# Mutating a minibinder against serine acetyltransferase

The target is serine acetyltransferase from Lachnospiraceae: MFDIIKTDYARSTKRKWSIVNYFLLCFSSKGVAAVKDYRFSNWLYRKKLFILAKIIQNRNIKKHGCDIGYNAKIDEGFAIGHPVGIVITGEATIGKNCTIMSNVTIGAKEGQNEGVPIIKNQVYIGTGAKILGKCTIEDNVTIGANAVVLKNVTANKIAVGVPANEK

The starting binder is: METEDEREQREILEGLREEDPELYELVVRFREVLEERGFLALFDEAEEIELPEQFKSEEEFVFFVLSIFL

Structure prediction before any mutation:
Amino acid sequence: MFDIIKTDYARSTKRKWSIVNYFLLCFSSKGVAAVKDYRFSNWLYRKKLFILAKIIQNRNIKKHGCDIGYNAKIDEGFAIGHPVGIVITGEATIGKNCTIMSNVTIGAKEGQNEGVPIIKNQVYIGTGAKILGKCTIEDNVTIGANAVVLKNVTANKIAVGVPANEK
Amino acid sequence: METEDEREQREILEGLREEDPELYELVVRFREVLEERGFLALFDEAEEIELPEQFKSEEEFVFFVLSIFL
């Protein structure tokens, strides 16, 4: 928990790491506070404190409007610009150095392409985007605002539209 | 009258008491240290306890306490 949070911190500020500076940043940035609550909930889950993990996930919803499943696998350097309206399924996988904006959904899809998304490294997900079902979002992809992504996106591409197509 | 933050912290502490009563008692002790002596005193108090096994360092334990209350 502690080491991964330092990587998240470095995405949000150039200030020297300290526990004091981190909690001050959480006070001034709701995106950082939302990432902190996810990381804390995930750590509690790994320590088998399941009641607490769920309570902290619910706190993230109440305080930040951010619903990230405590068992989601989110790698280092995670950044949230604005946490309001974010929903991330606990089965999702998100790689290193990803950025997510407000009203983003990363979720399961029933029916065709049943499953959950896999998001690789250095992906930027614009406000209002929906990434649904079994698809892989490769490295260095940008997902445009309000895009509805239902299929794989090739590395270094931009995906836009409803349904989204890579450019 | 209990604020929304105070209600939430009580819910967290009640959940902790159910899952790990020994850790709960320690967290309550550290809440009092935070309230009476401030942020930096948590590090001093952490040196005076037997660190619970789930924590790798006193800094990790202080971070855990702060993550509950802040």

Every structure and outcome here is a computer prediction, and none has been confirmed by experiment.

## L66D

Can aspartate replace a leucine in the binder's helix 4? Predicted affinity falls sharply against the reference, the best design so far, which remains the starting sequence. D66 still lies against target F23, but a charged carboxylate is probably a poor substitute for a hydrocarbon beside that ring. A new salt bridge from binder E4 to target K62 does not compensate.

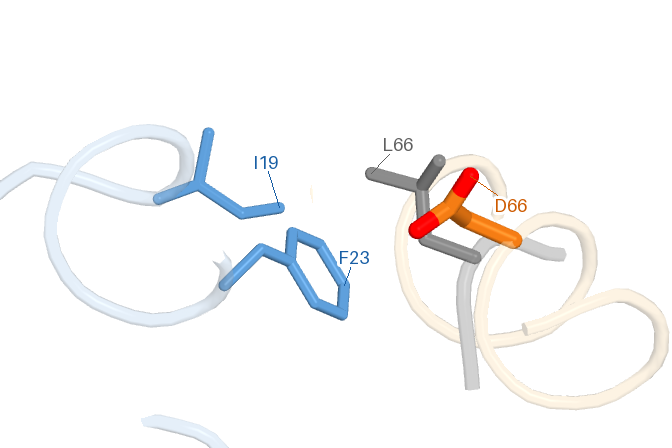
L66D near target I19 and F23, with the old side chain gray, the new one orange and target residues blue. Here and below, any dashes link polar atoms that lie close in one sampled model; the text follows the consensus of the predictions, so the two can differ.

## E19D/F55L/F63N/I68R

What happens when these four binder positions change together? The mutant ranks far lower and has no reliable placement on the target. In the reference, binder E19 hydrogen-bonds to the target backbone, while binder F55, F63 and I68 meet aromatic side chains. Shortening or adding polarity to these residues plausibly spoils the fit, though no single mutation can be blamed.

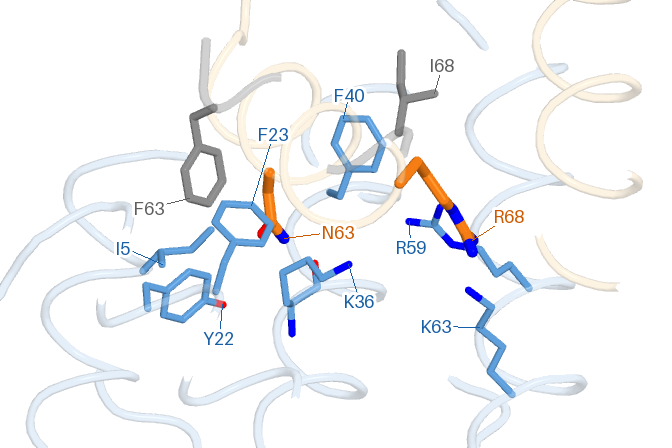
F63N/I68R laid onto the reference pose, near target Y22, F23, F40 and R59.

## S67G

Does position 67 in helix 4 need a side chain? Removing it is predicted to be damaging. Glycine keeps the backbone hydrogen bond to target R59 but loses serine's contact with target F40. That gap, along with glycine's tendency to loosen helices, may outweigh a new contact between binder F64 and target L44.

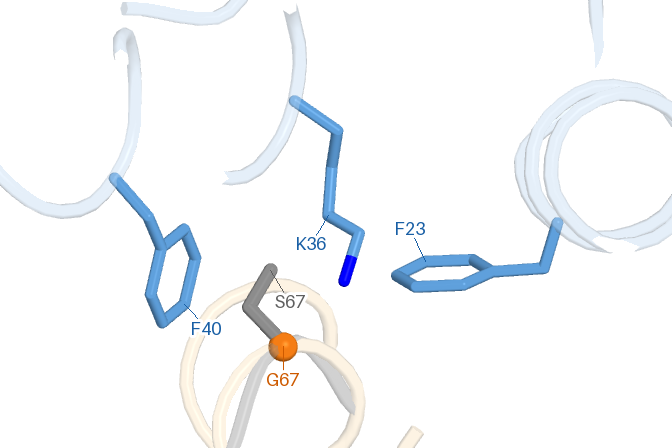
S67G beside target F23, K36 and F40.

## L16F/E60Y/F63Y/S67T

How do larger side chains fare in helices 1 and 4? Predicted affinity falls steeply. Binder F16 and T67 keep their predecessors' partners, Y60 gains contacts with target M1 and F2, and binder Y63 trades target M1 for K36. Elsewhere, binder F39 leaves target I19 and binder Q54 loses its hydrogen bond to target K47, suggesting that the added bulk shifts the fit.

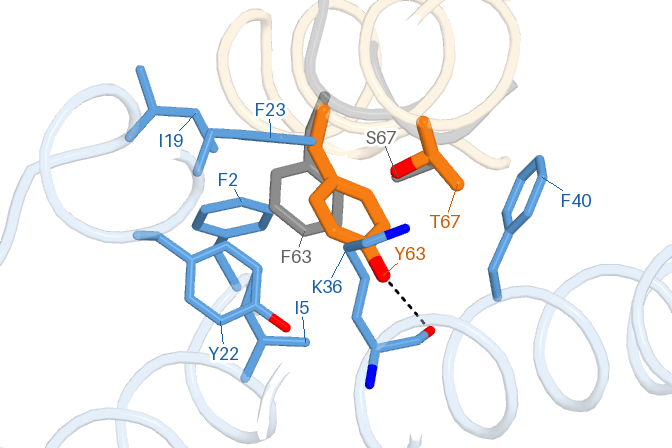
F63Y/S67T among target F2, Y22, F23, K36 and F40.

## E8Q/F61L/F64M

What comes of neutralizing a glutamate and replacing two phenylalanines? The mutant ranks higher and becomes the reference. In helix 1, Q8 stays against target R59 but gives up the salt bridge to target K63. In helix 4, position 61 has no lasting target contact before or after, and M64 inherits target F40 and W43. Flexible methionine may settle more easily against those rings, and binder E60 now reaches target M1 and W43, but the credit belongs to the set.

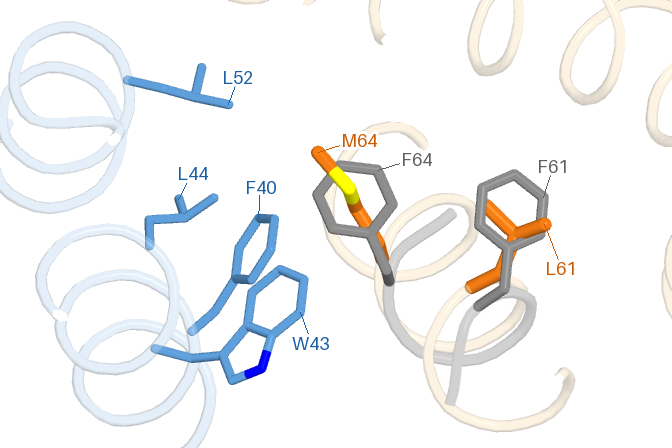
F64M/F61L with target F40, W43, L44 and L52.

## Q54V

How does valine do at this binder loop position? Predicted affinity rises, and Q54V is carried forward. In the reference, glutamine holds target K47 only through a backbone hydrogen bond. Valine keeps that bond and also rests against the lysine, whose long hydrocarbon stem likely suits a compact nonpolar neighbor. The gain comes despite binder F39 losing touch with target I19.

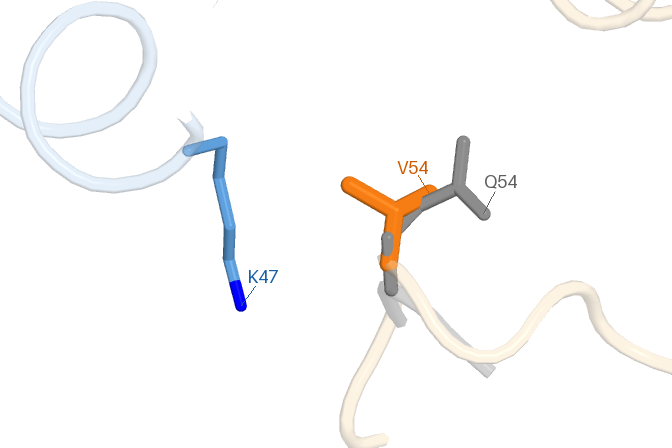
Q54V next to target K47.

## E60N/F63H/L70F

What if helix 4 takes asparagine and histidine, and the binder ends in phenylalanine? The combination is predicted to be severely damaging. Binder H63 loses target K36 and F40, binder N60 loses target M1 and W43, and the hydrogen bond to target K47 disappears. Binder F70 does settle against target F23, but the smaller, more polar histidine probably covers this hydrophobic patch less well.

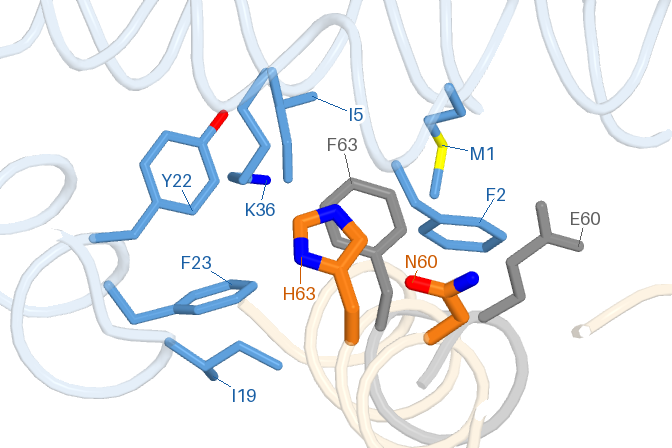
F63H/E60N among target M1, F2, I5, Y22 and F23.

## E19M

Can methionine stand in for this helix 1 glutamate? The mutant ranks lower. M19 still touches target L49 and I51, but the hydrogen bonds to the backbone of target F50, I51 and L52 are gone. Those residues begin a helix, where exposed amide groups welcome a carboxylate, so glutamate probably provides a cap that methionine cannot.

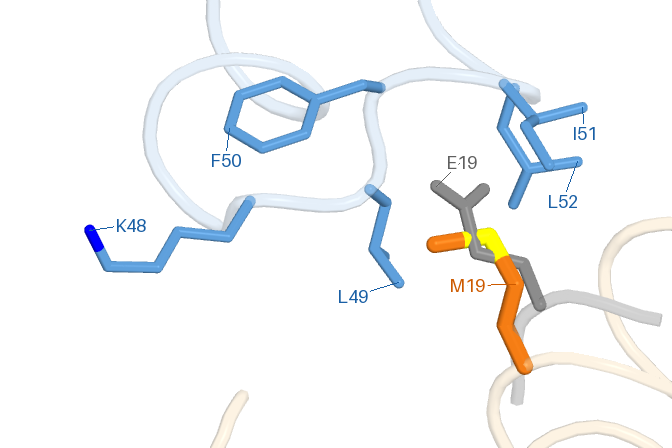
E19M beside the target stretch from K48 to L52.

## G15S/E60Y/S67I/I68V

What follows from one mutation in helix 1 and three in helix 4? Predicted affinity falls a long way, and the binding geometry becomes uncertain. In the reference, binder G15 only grazes the target, while binder S67 and I68 both engage target F40 and R59. Isoleucine may be too bulky at 67, although the other mutations could also contribute.

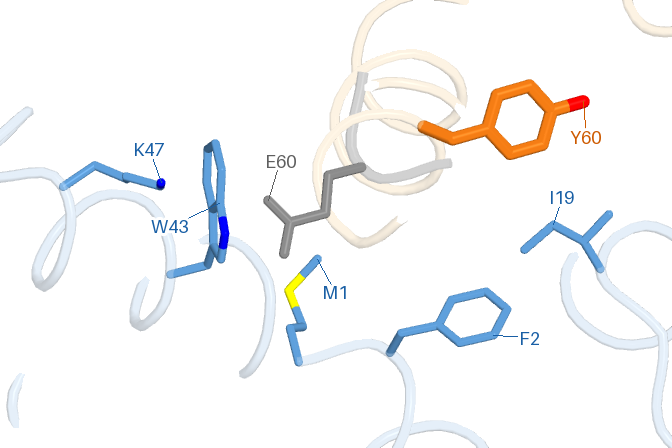
E60Y with target M1, F2, W43 and K47.

## I12F/K56E/S67G

How does S67G fare alongside a new ring and a charge reversal? This mutant ranks below the reference. In helix 1, F12 gains target L44 and loses target R59, while binder loop residue E56 forms a salt bridge with target K47. However, G67 again loses target F40, and binder E19 drops its hydrogen bonds to target F50 and I51. These losses plausibly outweigh the additions.

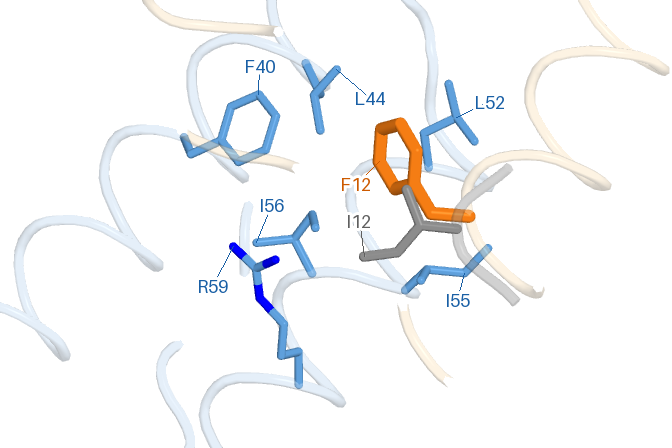
I12F among target L44, L52, I55, I56 and R59.

## Q8F/D20P/S67T

What do phenylalanine, proline and threonine bring to these sites? They are predicted to be highly damaging together. Binder F8 adds target I55 and I56, but its helix neighbor I12 loses target L52 and R59, as if displaced. Binder T67 loses the hydrogen bond to target R59, and binder E19, next to the new loop proline, loses its bond to target F50.

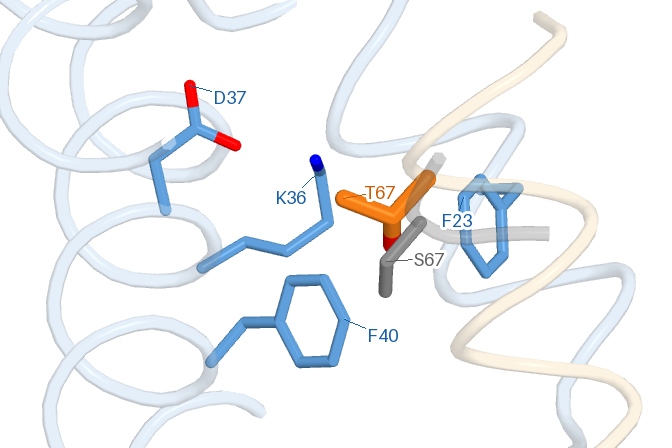
S67T near target F23, K36, D37 and F40.

## F43Y/F63L/M64F/L66F

Can the aromatic residues of helices 3 and 4 be rearranged? Predicted affinity falls. Binder L63 no longer reaches target Y22, K36 or F40, and binder Y43 only brushes target I19. Binder F64 keeps methionine's partners, and F66 adds target I19. Rings placed nearby do not seem to replace the one at 63, though that mutation is not isolated.

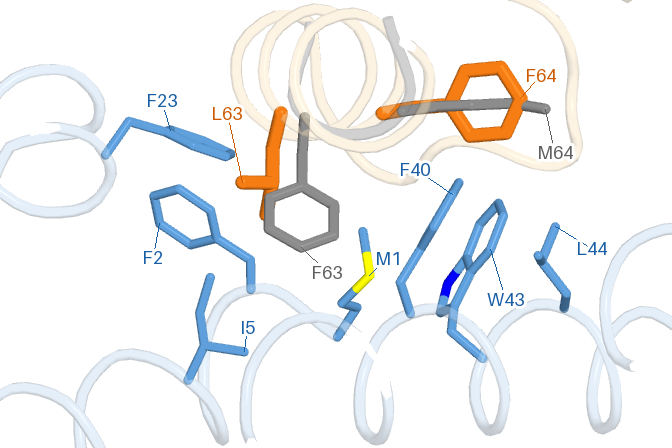
F63L/M64F against target F2, I5, F23, F40 and W43.

## F39V/S57T/E59D/S67A

What does alanine at 67 do in this company? The set is predicted to be advantageous, and all four mutations enter the reference. A67 retains target F40 and the backbone bond to target R59 while adding target F23, consistent with a methyl group suiting a tight aromatic site. In the same helix, D59 keeps target F2 and adds target I19. Binder V39 in helix 3 and T57 in the loop only skim the surface. Any of the four could contribute.

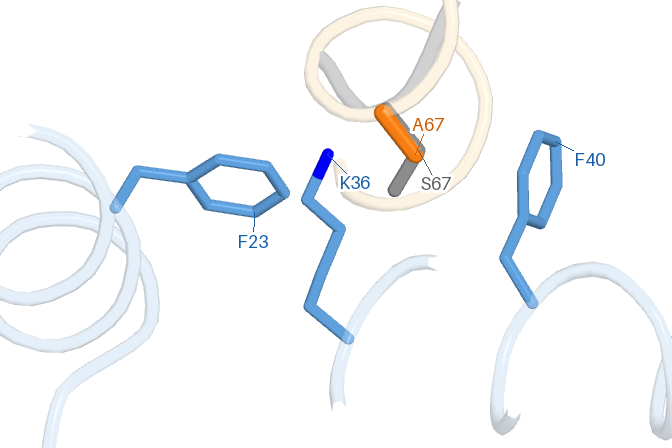
S67A beside target F23, K36 and F40.

## R7Q/E19R/E60Y

What happens when three charged binder residues are replaced? The mutant ranks much lower, with no dependable model of the complex. R7Q removes a positive charge that sits near target K62, which in principle should help. But arginine at 19 cannot accept glutamate's hydrogen bonds from the target backbone, a likely cost, and Y60 may also disturb helix 4's fit.

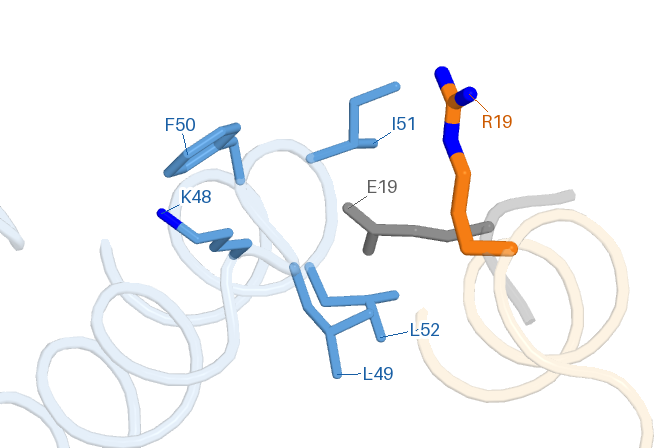
E19R by target L49, F50, I51 and L52.

## E18Q

Does the charge at position 18 in helix 1 matter? Its removal is predicted to be tolerated, and the reference stays. Q18 rests against target I51, which glutamate scarcely reaches, but the closer contact brings no clear benefit.

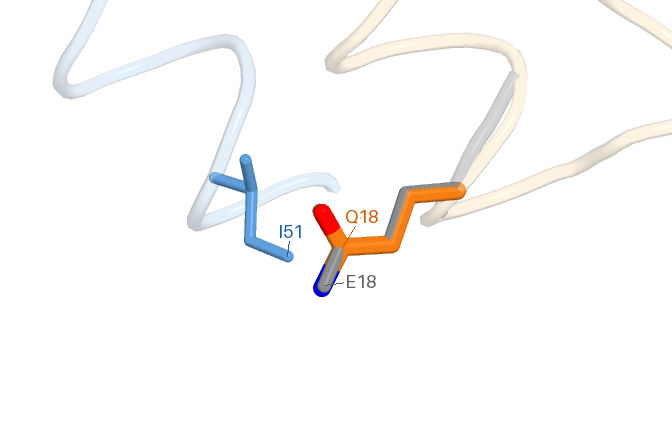
E18Q next to target I51.

## E11K

What does reversing a charge in helix 1 do? Predicted affinity holds about level, and E11 is retained. Lysine loses the salt bridge to target K62 and most of the contact with target I55. Binder E4 pairs with that target lysine instead, which may offset the loss.

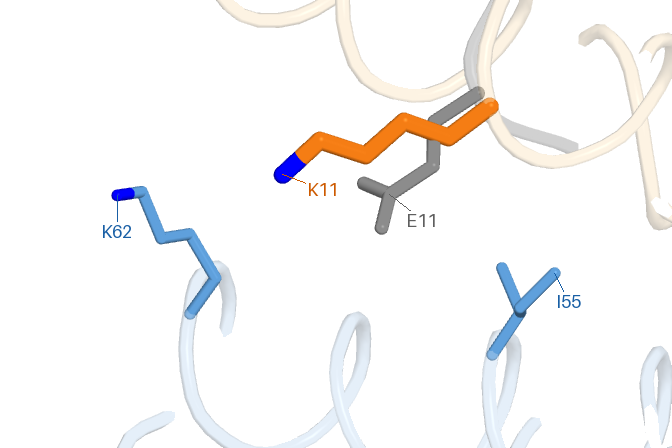
E11K near target I55 and K62.

## D20S

Can serine replace the aspartate just after helix 1? The mutant ranks about the same and is not adopted. Both side chains merely graze target L49, so little seems to be at stake. A new contact between binder Q8 and target K63 makes no evident difference.

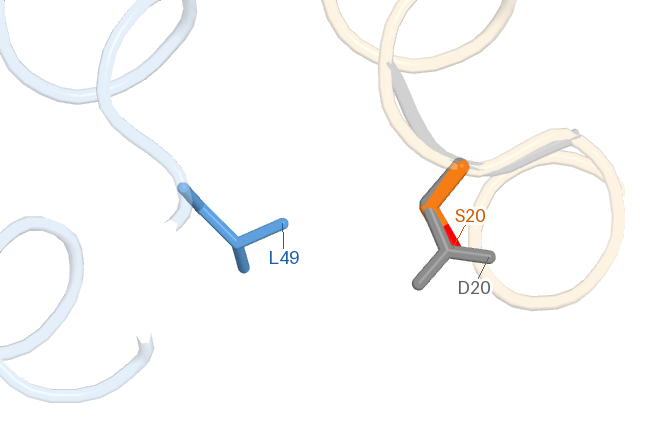
D20S beside target L49.

## Q8I/E19M/D59P/A67V

How does a more hydrophobic set fare across helices 1 and 4? Predicted affinity drops heavily, and no trustworthy binding pose emerges. E19M already ranks lower alone, valine may crowd alanine's place against target F23 and F40, and proline could alter helix 4. Their separate shares are unknown.

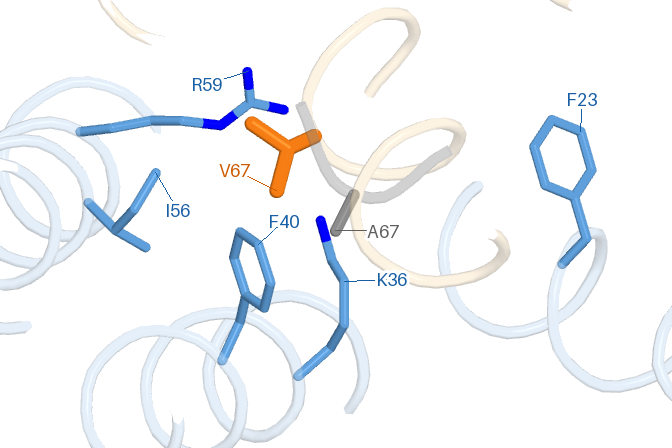
A67V with target F23, K36, F40 and R59.

## E11L

Does leucine suit position 11 in helix 1? It is predicted to be tolerated, leaving the reference unchanged. L11 hardly reaches target I55, and the salt bridge to target K62 vanishes without a replacement. Together with E11K, this suggests that the bridge contributes little.

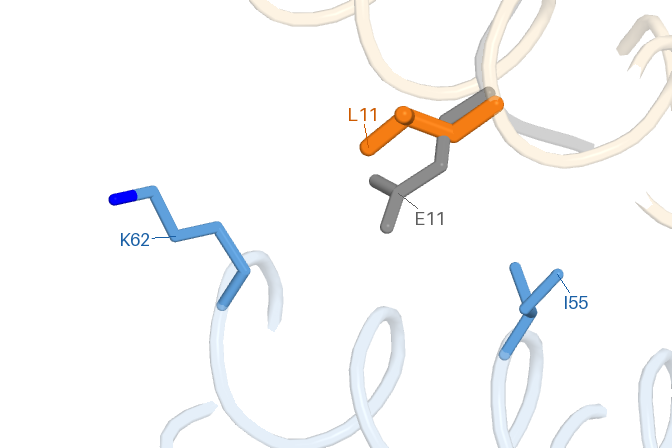
E11L near target I55 and K62.

## What the predictions favor

The best design carries E8Q/F39V/Q54V/S57T/E59D/F61L/F64M/S67A, ranks far higher than the start and has a confidently predicted interface.

Its sequence is: METEDERQQREILEGLREEDPELYELVVRFREVLEERGVLALFDEAEEIELPEVFKTEDELVFMVLAIFL

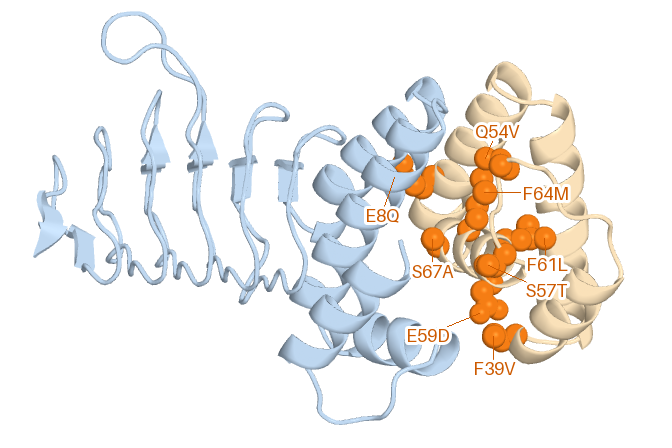
The final complex, with the target pale blue, the binder pale orange and side chains that differ from the start as orange spheres.

The predictions favor a nonpolar face on binder helix 4 against target F2, F23, F40 and W43. That means phenylalanine at 63, methionine at 64, leucine at 66, alanine at 67 and isoleucine at 68. Single mutations argue against aspartate at 66 and glycine at 67. Every mutant that replaces F63, puts a branched side chain at 67 or puts tyrosine at 60 also ranks lower, though always with other mutations present.

On helix 1, the predictions favor keeping E19 to cap the target helix that begins at F50, with binder I12 and L16 lying against target L52. In the binder's loop, valine at 54 suits target K47, while F55 covers target W43. Binder positions 11, 18 and 20 accept the single substitutions tried. Extra salt bridges and larger rings appear to be a poor trade whenever they come at the cost of close nonpolar packing or the backbone hydrogen bonds.